# Substitutions in an antibody Fv against autoinducer 2-degrading protein

The target is autoinducer 2-degrading protein: MIAKPSQLSYRIGMEVRVVTICVKPEYYDQFEEVTAKNHAASLEEPGVVRFDVLKDEQNPGVYALYEMYRDSGAILAHKESRHYKAWRDQVEPMMEHPRHGMDFTLLYPEKTGKD

The starting Fv, numbered sequentially along each chain: VH: QVQLQESGPGLVKPSETLSLTCTVSGGSISLIRYDLGWIRQPPGKGLEWIGSIFHRRSTDYNPSLKSRVTISVDTSKNQFSLKMNSMTAADTAVYYCARTRDDDDDDDDDGSYFGFAYWGQGTLVTVSS VL: QSALTQPPSVSGAPGQRVAISCTGSSALKGEILIAHWYQQLPRTAPKLLIYGNNKRASGVPDRFSGSQSGTSASLVITGLQPEDEADYFCQSYDLLTSESVFGTGTKVTVL

Computed backbone of the complex, before any changes:
């Protein structure tokens, strides 16, 4: 899929993080409750385009966060936010192991730049 | 190296407004990485959080005090302030300004943000007619 | 409203171990207690000792330690010294109510 880009037709900007989280069984309800508050606050950030909280249908306690940001600066701003730090402090003891984040560049949907 | 110092009147009459200022030295105020807060302690008693100011000058207040408290920041003077209306004798206390930890350290991604790492010396405010 | 209860006092002889509990009193529903601990010497400002339940602030001797389980946290002082005679407070942030809460305080007496 990676085409050789021309410098003028670069699609630039949107960054996606997918964060996989495994939660200890005794904390499923608590995790969902504190994460709902972080979700709501994250959507108020000017750099956050989407912030979806997903639950694995087949594996109890497995969740994913689908986070779409306007740029890499918005990711930094999110991690510096008070609501992120409050969430982090609560949920890290709830996890079976450290959460795993993957960074993506949004390929589709895309808007062709030059007409 | 960050230092905080309270200033303001030591004596306030009942029903008047308390106004205290905290001057920060050893670094510029940056509400992105920490909270600035006010905590008080009546003589011989425990600590009571009054409120905090944080990112985008947002505030949270102790619900029991919320109706009469305002916290603000003046970054050009590197100061933040407490105003508390309708003072009574029950408000006699040592008033502290404080700052939470700077969450920029590599090993502080968990559990560390809301601890108050820096404190002023405290200033006694007596409410007396 | 969240509340953090501590014993009013504990005592020990020099060299002994003392422990101070900090217990959320019914209201940390849907949360874990993340405790920070402060030492307050007479007529001085509080000093941060332990943050994030178990992390020692800079310059704090390793005879101070902290732990947490559920809605309860503990500060332990081993090898008790005369200069440890002070008031000790726990504190936590309640994410669901957006409040910082201090515990009721514990006076440590060195016999």
């Amino acid at each position: 899929m990676i085409a050789k880009p021309s410098q003028l037709s670069y699609r630039i900007g949107m960054e996606v993080r997918v964060v996989t989280i495994c939660v200890k069984p005794e904390y499923y309800d608590q995790f969902e409750e504190v994460t709902a508050k972080n979700h709501a606050a994250s959507l108020e950030e000017p750099g956050v385009v989407r912030f979806d909280v997903l639950k694995d249908e087949q594996n109890p306690g497995v969740y994913a966060l689908y986070e779409m940001y306007r740029d890499s600066g918005a990711i930094l701003a999110h991690k510096e936010s008070r609501h992120y730090k409050a969430w982090r402090d609560q949920v890290e003891p709830m996890m079976e192991h450290p959460r795993h984040g993957m960074d993506f560049t949004l390929l589709y949907p895309e808007k062709t730049g030059k007409d | 190296q960050v230092q905080l110092q309270e200033s303001g009147p030591g004596l306030v009459k009942p029903s008047e407004t308390l106004s205290l200022t905290c001057t920060v030295s050893g670094g510029s105020i940056s509400l992105i990485r920490y909270d600035l807060g006010w905590i008080r302690q009546p003589p011989g008693k425990g600590l009571e959080w009054i409120g905090s100011i944080f990112h985008r000058r947002s505030t949270d207040y102790n619900p029991s005090l919320k109706s009469r408290v305002t916290i603000s920041v003046d970054t050009s003077k590197n100061q933040f302030s407490l105003k508390m209306n309708s003072m009574t004798a029950a408000d006699t206390a040592v008033y502290y300004c404080a700052r939470t930890r700077d969450d920029d350290d590599d090993d502080d991604d968990d559990g560390s943000y809301f601890g108050f790492a820096y404190w002023g010396q405290g200033t006694l405010v007596t409410v007396s007619s | 409203q969240s509340a953090l209860t501590q014993p009013p006092s504990v005592s020990g002889a020099p060299g002994q171990r003392v422990a101070i509990s900090c217990t959320g009193s019914s209201a940390l529903k849907g949360e874990i207690l993340i405790a920070h601990w402060y030492q307050q010497l007479p007529r001085t400002a509080p000093k941060l000792l332990i943050y994030g339940n178990n992390k020692r602030a800079s310059g704090v001797p390793d005879r101070f330690s902290g732990s947490q389980s559920g809605t309860s946290a503990s500060l332990v002082i081993t090898g008790l010294q005369p200069e440890d005679e002070a008031d000790y407070f726990c504190q936590s942030y309640d994410l669901l109510t957006s409040e910082s809460v201090f515990g009721t305080g514990t006076k440590v007496t060195v016999l």

Every structure and effect described here comes from computational prediction, not from measurement.

## Round 1: heavy Phe54Asp

Heavy Phe54Asp makes the Fv a stronger predicted binder. In CDR-H2, the phenylalanine lies against target Arg82, whereas the aspartate only grazes it. Heavy Ser58 gains a backbone hydrogen bond to that arginine and heavy Asp60 settles against it, though light Tyr93 loses its hydrogen bond there. A small acid may let its neighbours close in around the positive charge. This variant becomes the parent sequence.

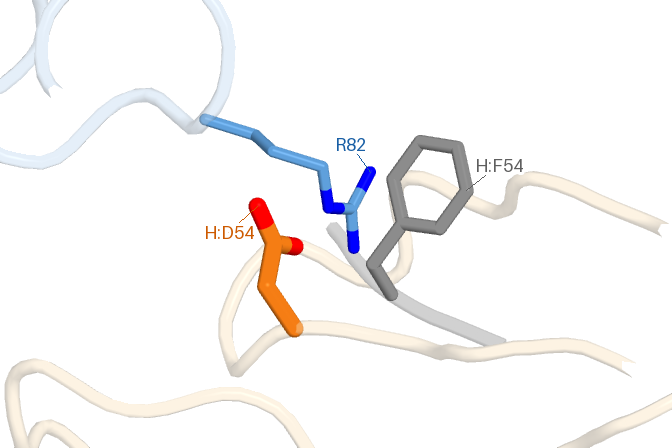
Heavy Phe54Asp beside target Arg82, with the old side chain gray, the new one orange and the target blue. The close-ups each come from a single predicted structure, whose polar contacts are dashed; a bond that most other predictions lack is treated as absent in the text.

## Round 2: heavy Tyr113Arg and light Ser98Gln

With heavy Tyr113Arg and light Ser98Gln, predicted binding weakens sharply, and no reliable bound structure emerges. In the parent sequence, the CDR-H3 tyrosine rests against target Lys85 and hydrogen-bonds to it, while the CDR-L3 serine hydrogen-bonds to target Lys37. Arginine beside a lysine could be repelled, but either substitution may be responsible. Neither is kept.

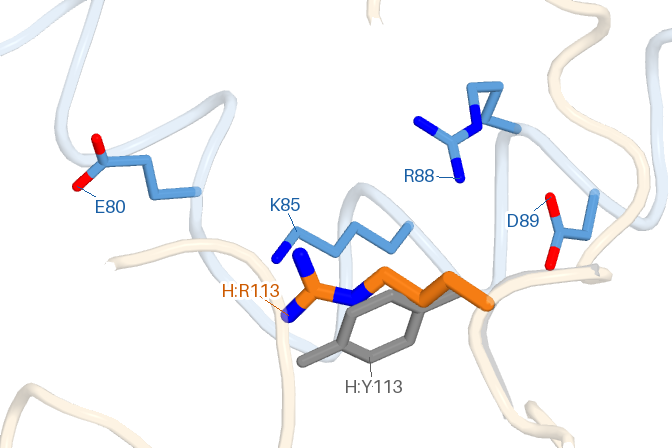
Heavy Tyr113Arg overlaid on the earlier pose, with target Glu80, Lys85, Arg88 and Asp89.

## Round 3: heavy Asp60Ile and Phe114Glu

Relative to the parent sequence, heavy Asp60Ile and Phe114Glu make the modelled interaction much weaker, and both are dropped. The variant cannot be placed reliably, so the old contacts are the only guide. Isoleucine cannot keep the aspartate's salt bridge to target Arg82, and glutamate probably replaces the ring poorly against target Arg82, Lys85 and Ala86.

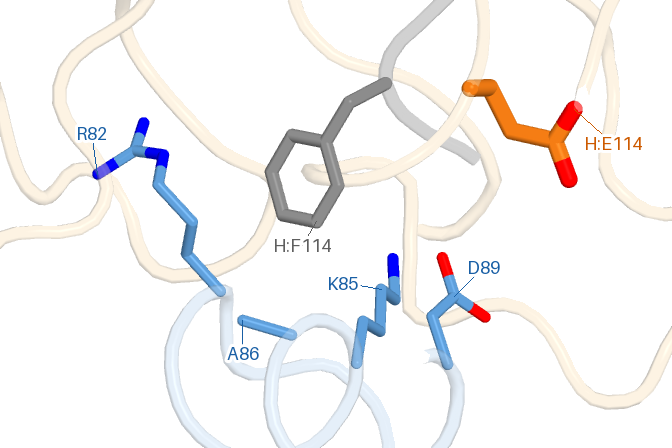
Heavy Phe114Glu overlaid on the earlier pose, with target Arg82, Lys85, Ala86 and Asp89.

## Round 4: heavy Tyr34Phe and Thr59Ser

Heavy Tyr34Phe and Thr59Ser leave an about equally good predicted binder. Before and after, these positions merely brush target Lys85 and Arg82, respectively, which may be why trimming a hydroxyl and a methyl matters little. The parent sequence stays.

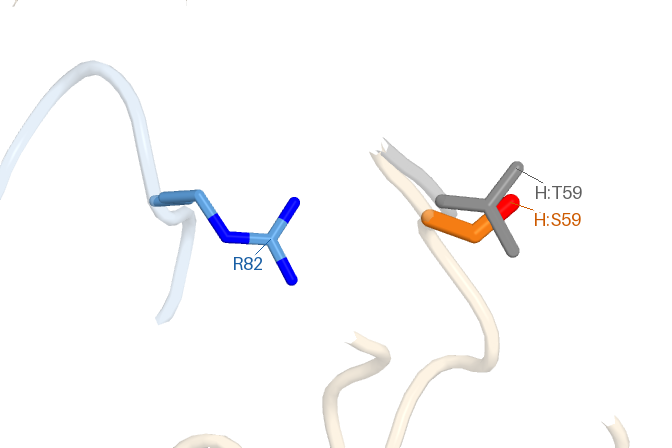
Heavy Thr59Ser near target Arg82.

## Round 5: heavy Arg56Met and Tyr113Trp

With heavy Arg56Met and Tyr113Trp, computed binding weakens. Heavy position 56 shifts its contact from target Ser81 to Ala77. Tryptophan still leans on target Lys85 but lacks the tyrosine's hydrogen bond, a plausible cost that this pair does not isolate. Both are discarded.

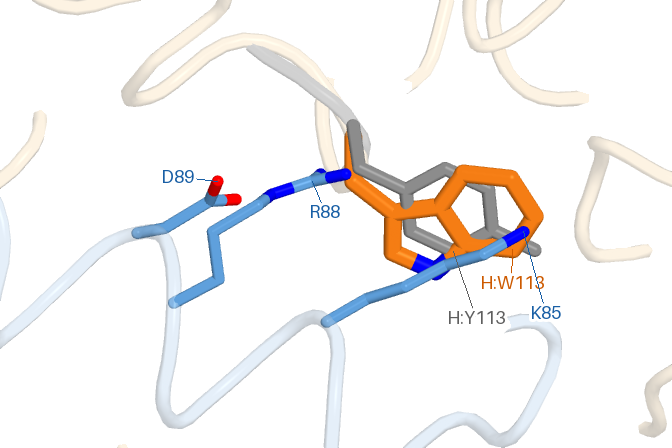
Heavy Tyr113Trp with target Lys85, Arg88 and Asp89.

## Round 6: light Tyr93Lys and Thr97Ser

Compared with the parent sequence, light Tyr93Lys and Thr97Ser make the predicted interaction far weaker, leaving no dependable model of the complex. In CDR-L3, the threonine only skims target Lys37, while the tyrosine sits against target Arg82 and Ala86. Replacing that ring with a positive charge beside an arginine seems the likelier problem. Neither carries forward.

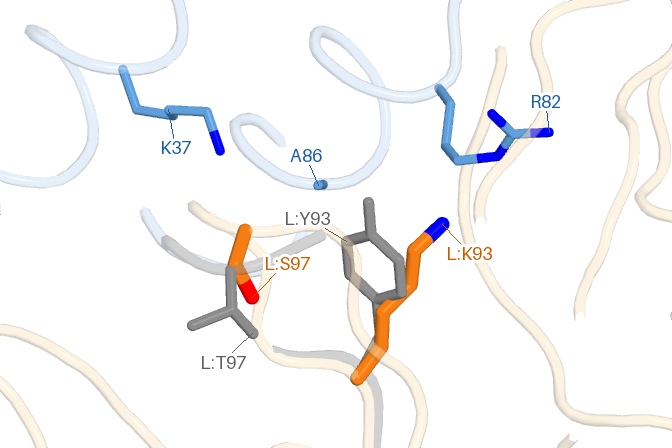
Light Tyr93Lys and Thr97Ser overlaid on the earlier pose, with target Lys37, Arg82 and Ala86.

## Round 7: heavy Arg33Lys and Asp60Glu

Heavy Arg33Lys and Asp60Glu yield a stronger binder in the prediction. The CDR-H1 lysine remains peripheral, and the glutamate preserves the packing and salt bridge with target Arg82. Nearby, heavy Asp54 now forms its own salt bridge to that arginine, and heavy Ile32 engages target Glu80 and Lys85, although heavy His55 loses a hydrogen bond to target Glu80. The longer acid may let the site fit together better, but the credit belongs to the pair. Both join the parent sequence.

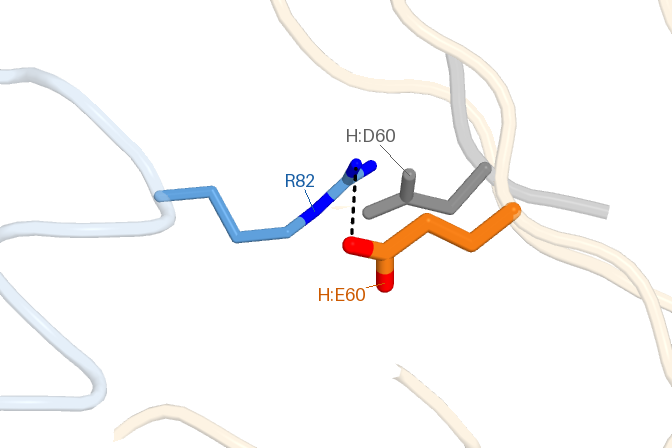
Heavy Asp60Glu beside target Arg82.

## Round 8: heavy Ser58Phe and light Ile34Pro

With heavy Ser58Phe and light Ile34Pro, modelled binding weakens greatly. The contacts do not explain why: heavy position 58 retains its backbone hydrogen bond to target Arg82, and light position 34 still meets target Asp89 and Gln90. Proline might strain CDR-L1, or phenylalanine might crowd CDR-H2. Both are dropped.

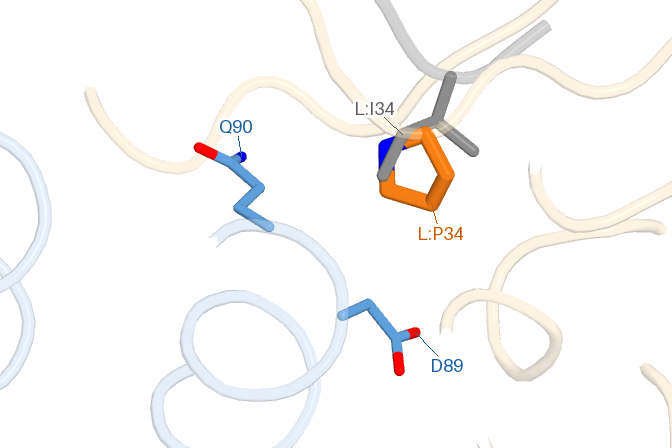
Light Ile34Pro with target Asp89 and Gln90.

## Round 9: heavy Asp109Gly and light Leu28Met

Relative to the parent sequence, heavy Asp109Gly and light Leu28Met make the computed interaction stronger. The aspartate has no consistent partner, whereas glycine makes a backbone hydrogen bond to target Glu92. Heavy Asp107 gains a salt bridge to target Lys79 and a backbone hydrogen bond to target Arg99. Less charge and more flexibility may help the very acidic CDR-H3 approach a glutamate.

Light position 28 stays off the target, but light Lys29 gains a backbone hydrogen bond to target Gln30, so the methionine could contribute indirectly. Both are kept.

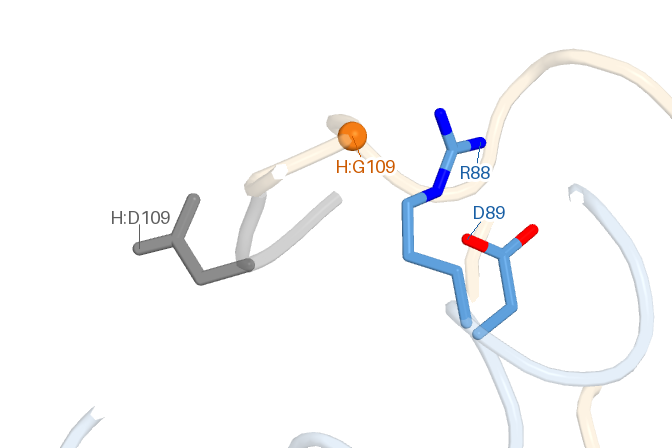
Heavy Asp109Gly near target Arg88 and Asp89, with the old binder overlaid on the new pose.

## Round 10: light Asp94Leu and Thr97Ser

Light Asp94Leu and Thr97Ser give a binder predicted to be about as good. Light position 94 has no lasting contact either way, and light position 97 still just grazes target Lys37. A new hydrogen bond from light Glu31 to target Gln90 brings no evident benefit, and the parent sequence stands.

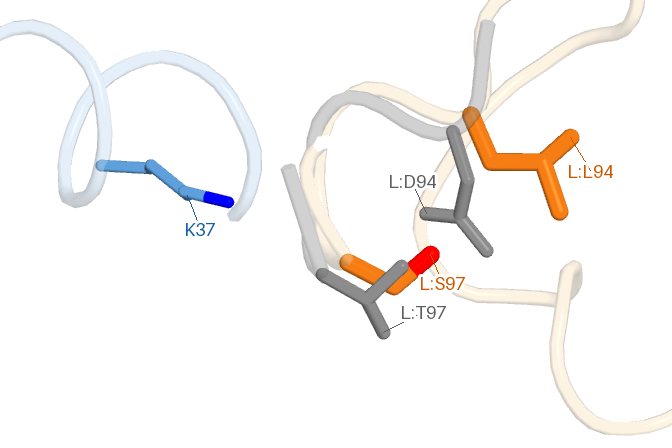
Light Asp94Leu and Thr97Ser with target Lys37.

## Round 11: heavy Arg56Trp and Gly109Gln

With heavy Arg56Trp and Gly109Gln, binding is expected to weaken. Tryptophan touches target Ala77, as the arginine does. Glutamine rests against target Glu92 without the glycine's backbone hydrogen bond, and heavy Asp107 loses its links to target Lys79 and Arg99. This suggests the loop arrangement favors glycine, though tryptophan may share the blame. Neither is retained.

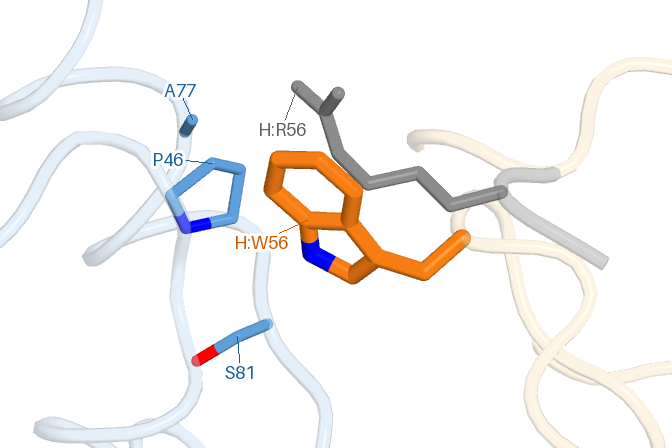
Heavy Arg56Trp with target Pro46, Ala77 and Ser81.

## Round 12: heavy Leu31Ser

Against the parent sequence, heavy Leu31Ser makes the predicted interaction neither clearly stronger nor weaker. Neither side chain at this CDR-H1 position engages the target consistently, which probably explains the tolerance. Leucine stays.

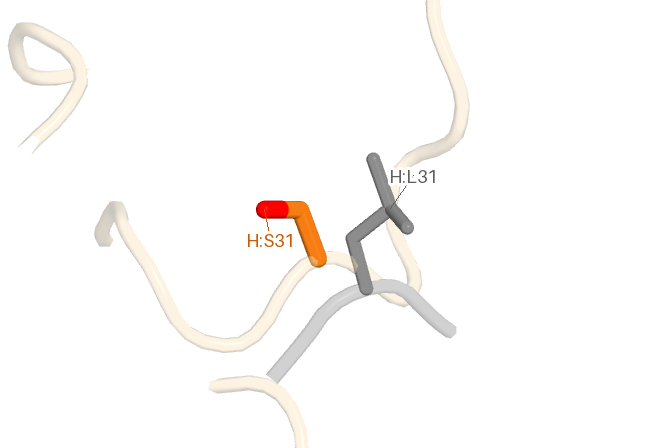
Heavy Leu31Ser, with no target residue close enough to draw.

## Round 13: heavy Arg56Gly and Asp104Ala

Heavy Arg56Gly and Asp104Ala leave a comparable binder in the model. Glycine gives up the contact with target Ala77, while heavy position 104 has no regular partner to lose. New backbone hydrogen bonds, from heavy Ile32 to target Lys85 and heavy Gly111 to target Asp89, may compensate. The pair is not adopted.

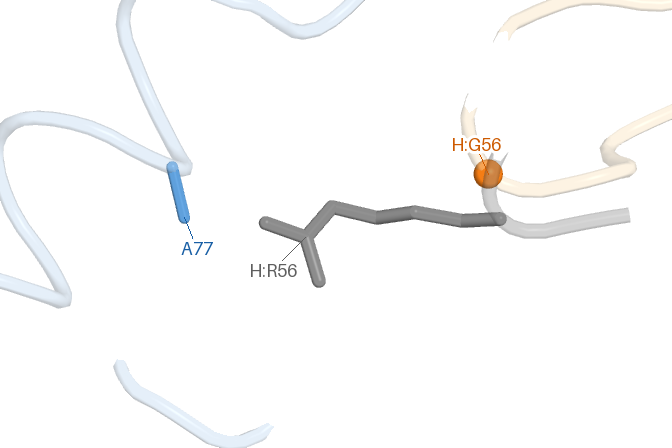
Heavy Arg56Gly near target Ala77.

## Round 14: light Asp94Leu

With light Asp94Leu alone, predicted binding holds steady. The position again makes no stable contact, and the hydrogen bond between light Glu31 and target Gln90 reappears, so it does not require light Thr97Ser. An extra hydrogen bond need not improve a design, and the aspartate stays.

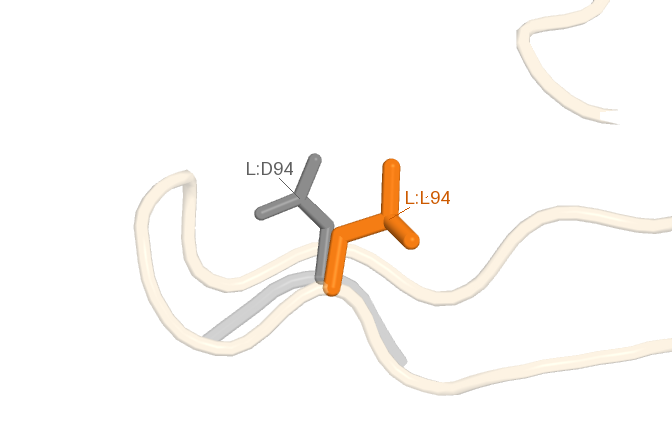
Light Asp94Leu, with no target residue near enough to show.

## Round 15: heavy Arg57Glu and light Asn54Ser

Relative to the parent sequence, heavy Arg57Glu and light Asn54Ser leave the computed interaction essentially unchanged. These CDR-H2 and CDR-L2 positions lack persistent target contacts before and after, which may be why even a charge reversal is tolerated. Neither is carried forward.

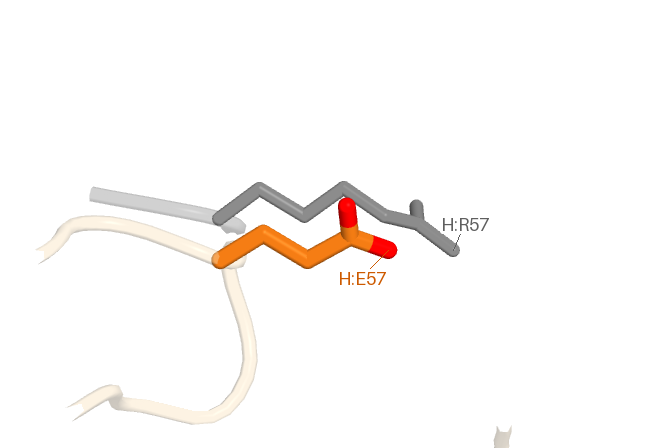
Heavy Arg57Glu, with no target residue within drawing distance.

## The final design

The best design comes from round 9 and is predicted to bind far better than the start. It carries heavy Arg33Lys, Phe54Asp, Asp60Glu and Asp109Gly, plus light Leu28Met.

Its sequence: VH: QVQLQESGPGLVKPSETLSLTCTVSGGSISLIKYDLGWIRQPPGKGLEWIGSIDHRRSTEYNPSLKSRVTISVDTSKNQFSLKMNSMTAADTAVYYCARTRDDDDDDDGDGSYFGFAYWGQGTLVTVSS VL: QSALTQPPSVSGAPGQRVAISCTGSSAMKGEILIAHWYQQLPRTAPKLLIYGNNKRASGVPDRFSGSQSGTSASLVITGLQPEDEADYFCQSYDLLTSESVFGTGTKVTVL

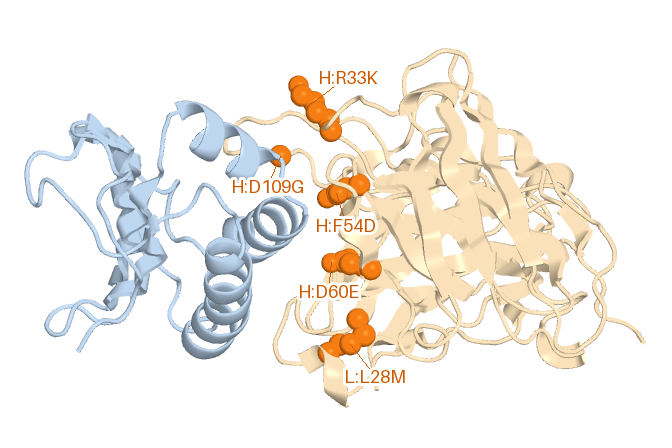
The final complex, with the target pale blue, the binder pale orange and side chains that differ from the start as orange spheres.

## What this target wants from a binder

The predictions favor acids and aromatic rings around the target's basic helical face. Heavy Asp35, Asp54 and Glu60 form salt bridges with target Arg82, while heavy Asp103 pairs with target Lys85 and Arg88. Heavy Tyr113, heavy Phe114 and light Tyr93 together cover target Arg82, Lys85 and Ala86. Glycine at heavy position 109 appears to suit the approach to target Glu92 and may help heavy Asp107 reach target Lys79.

The light chain adds hydrophobic contacts that no round tests directly: light Ile32 against target Tyr27, Pro93 and Met94, and light Leu95 and Leu96 around target Val34. Light Ser98 offers a small polar partner for target Lys37.

The predictions argue against charging the aromatic positions, removing the acid at heavy position 60, enlarging heavy Ser58, Gly109 or Tyr113 or light Ser98, and putting proline at light position 34. Each warning rests on paired substitutions, so individual blame is uncertain. Substitutions confined to positions with little target contact leave predicted binding about the same.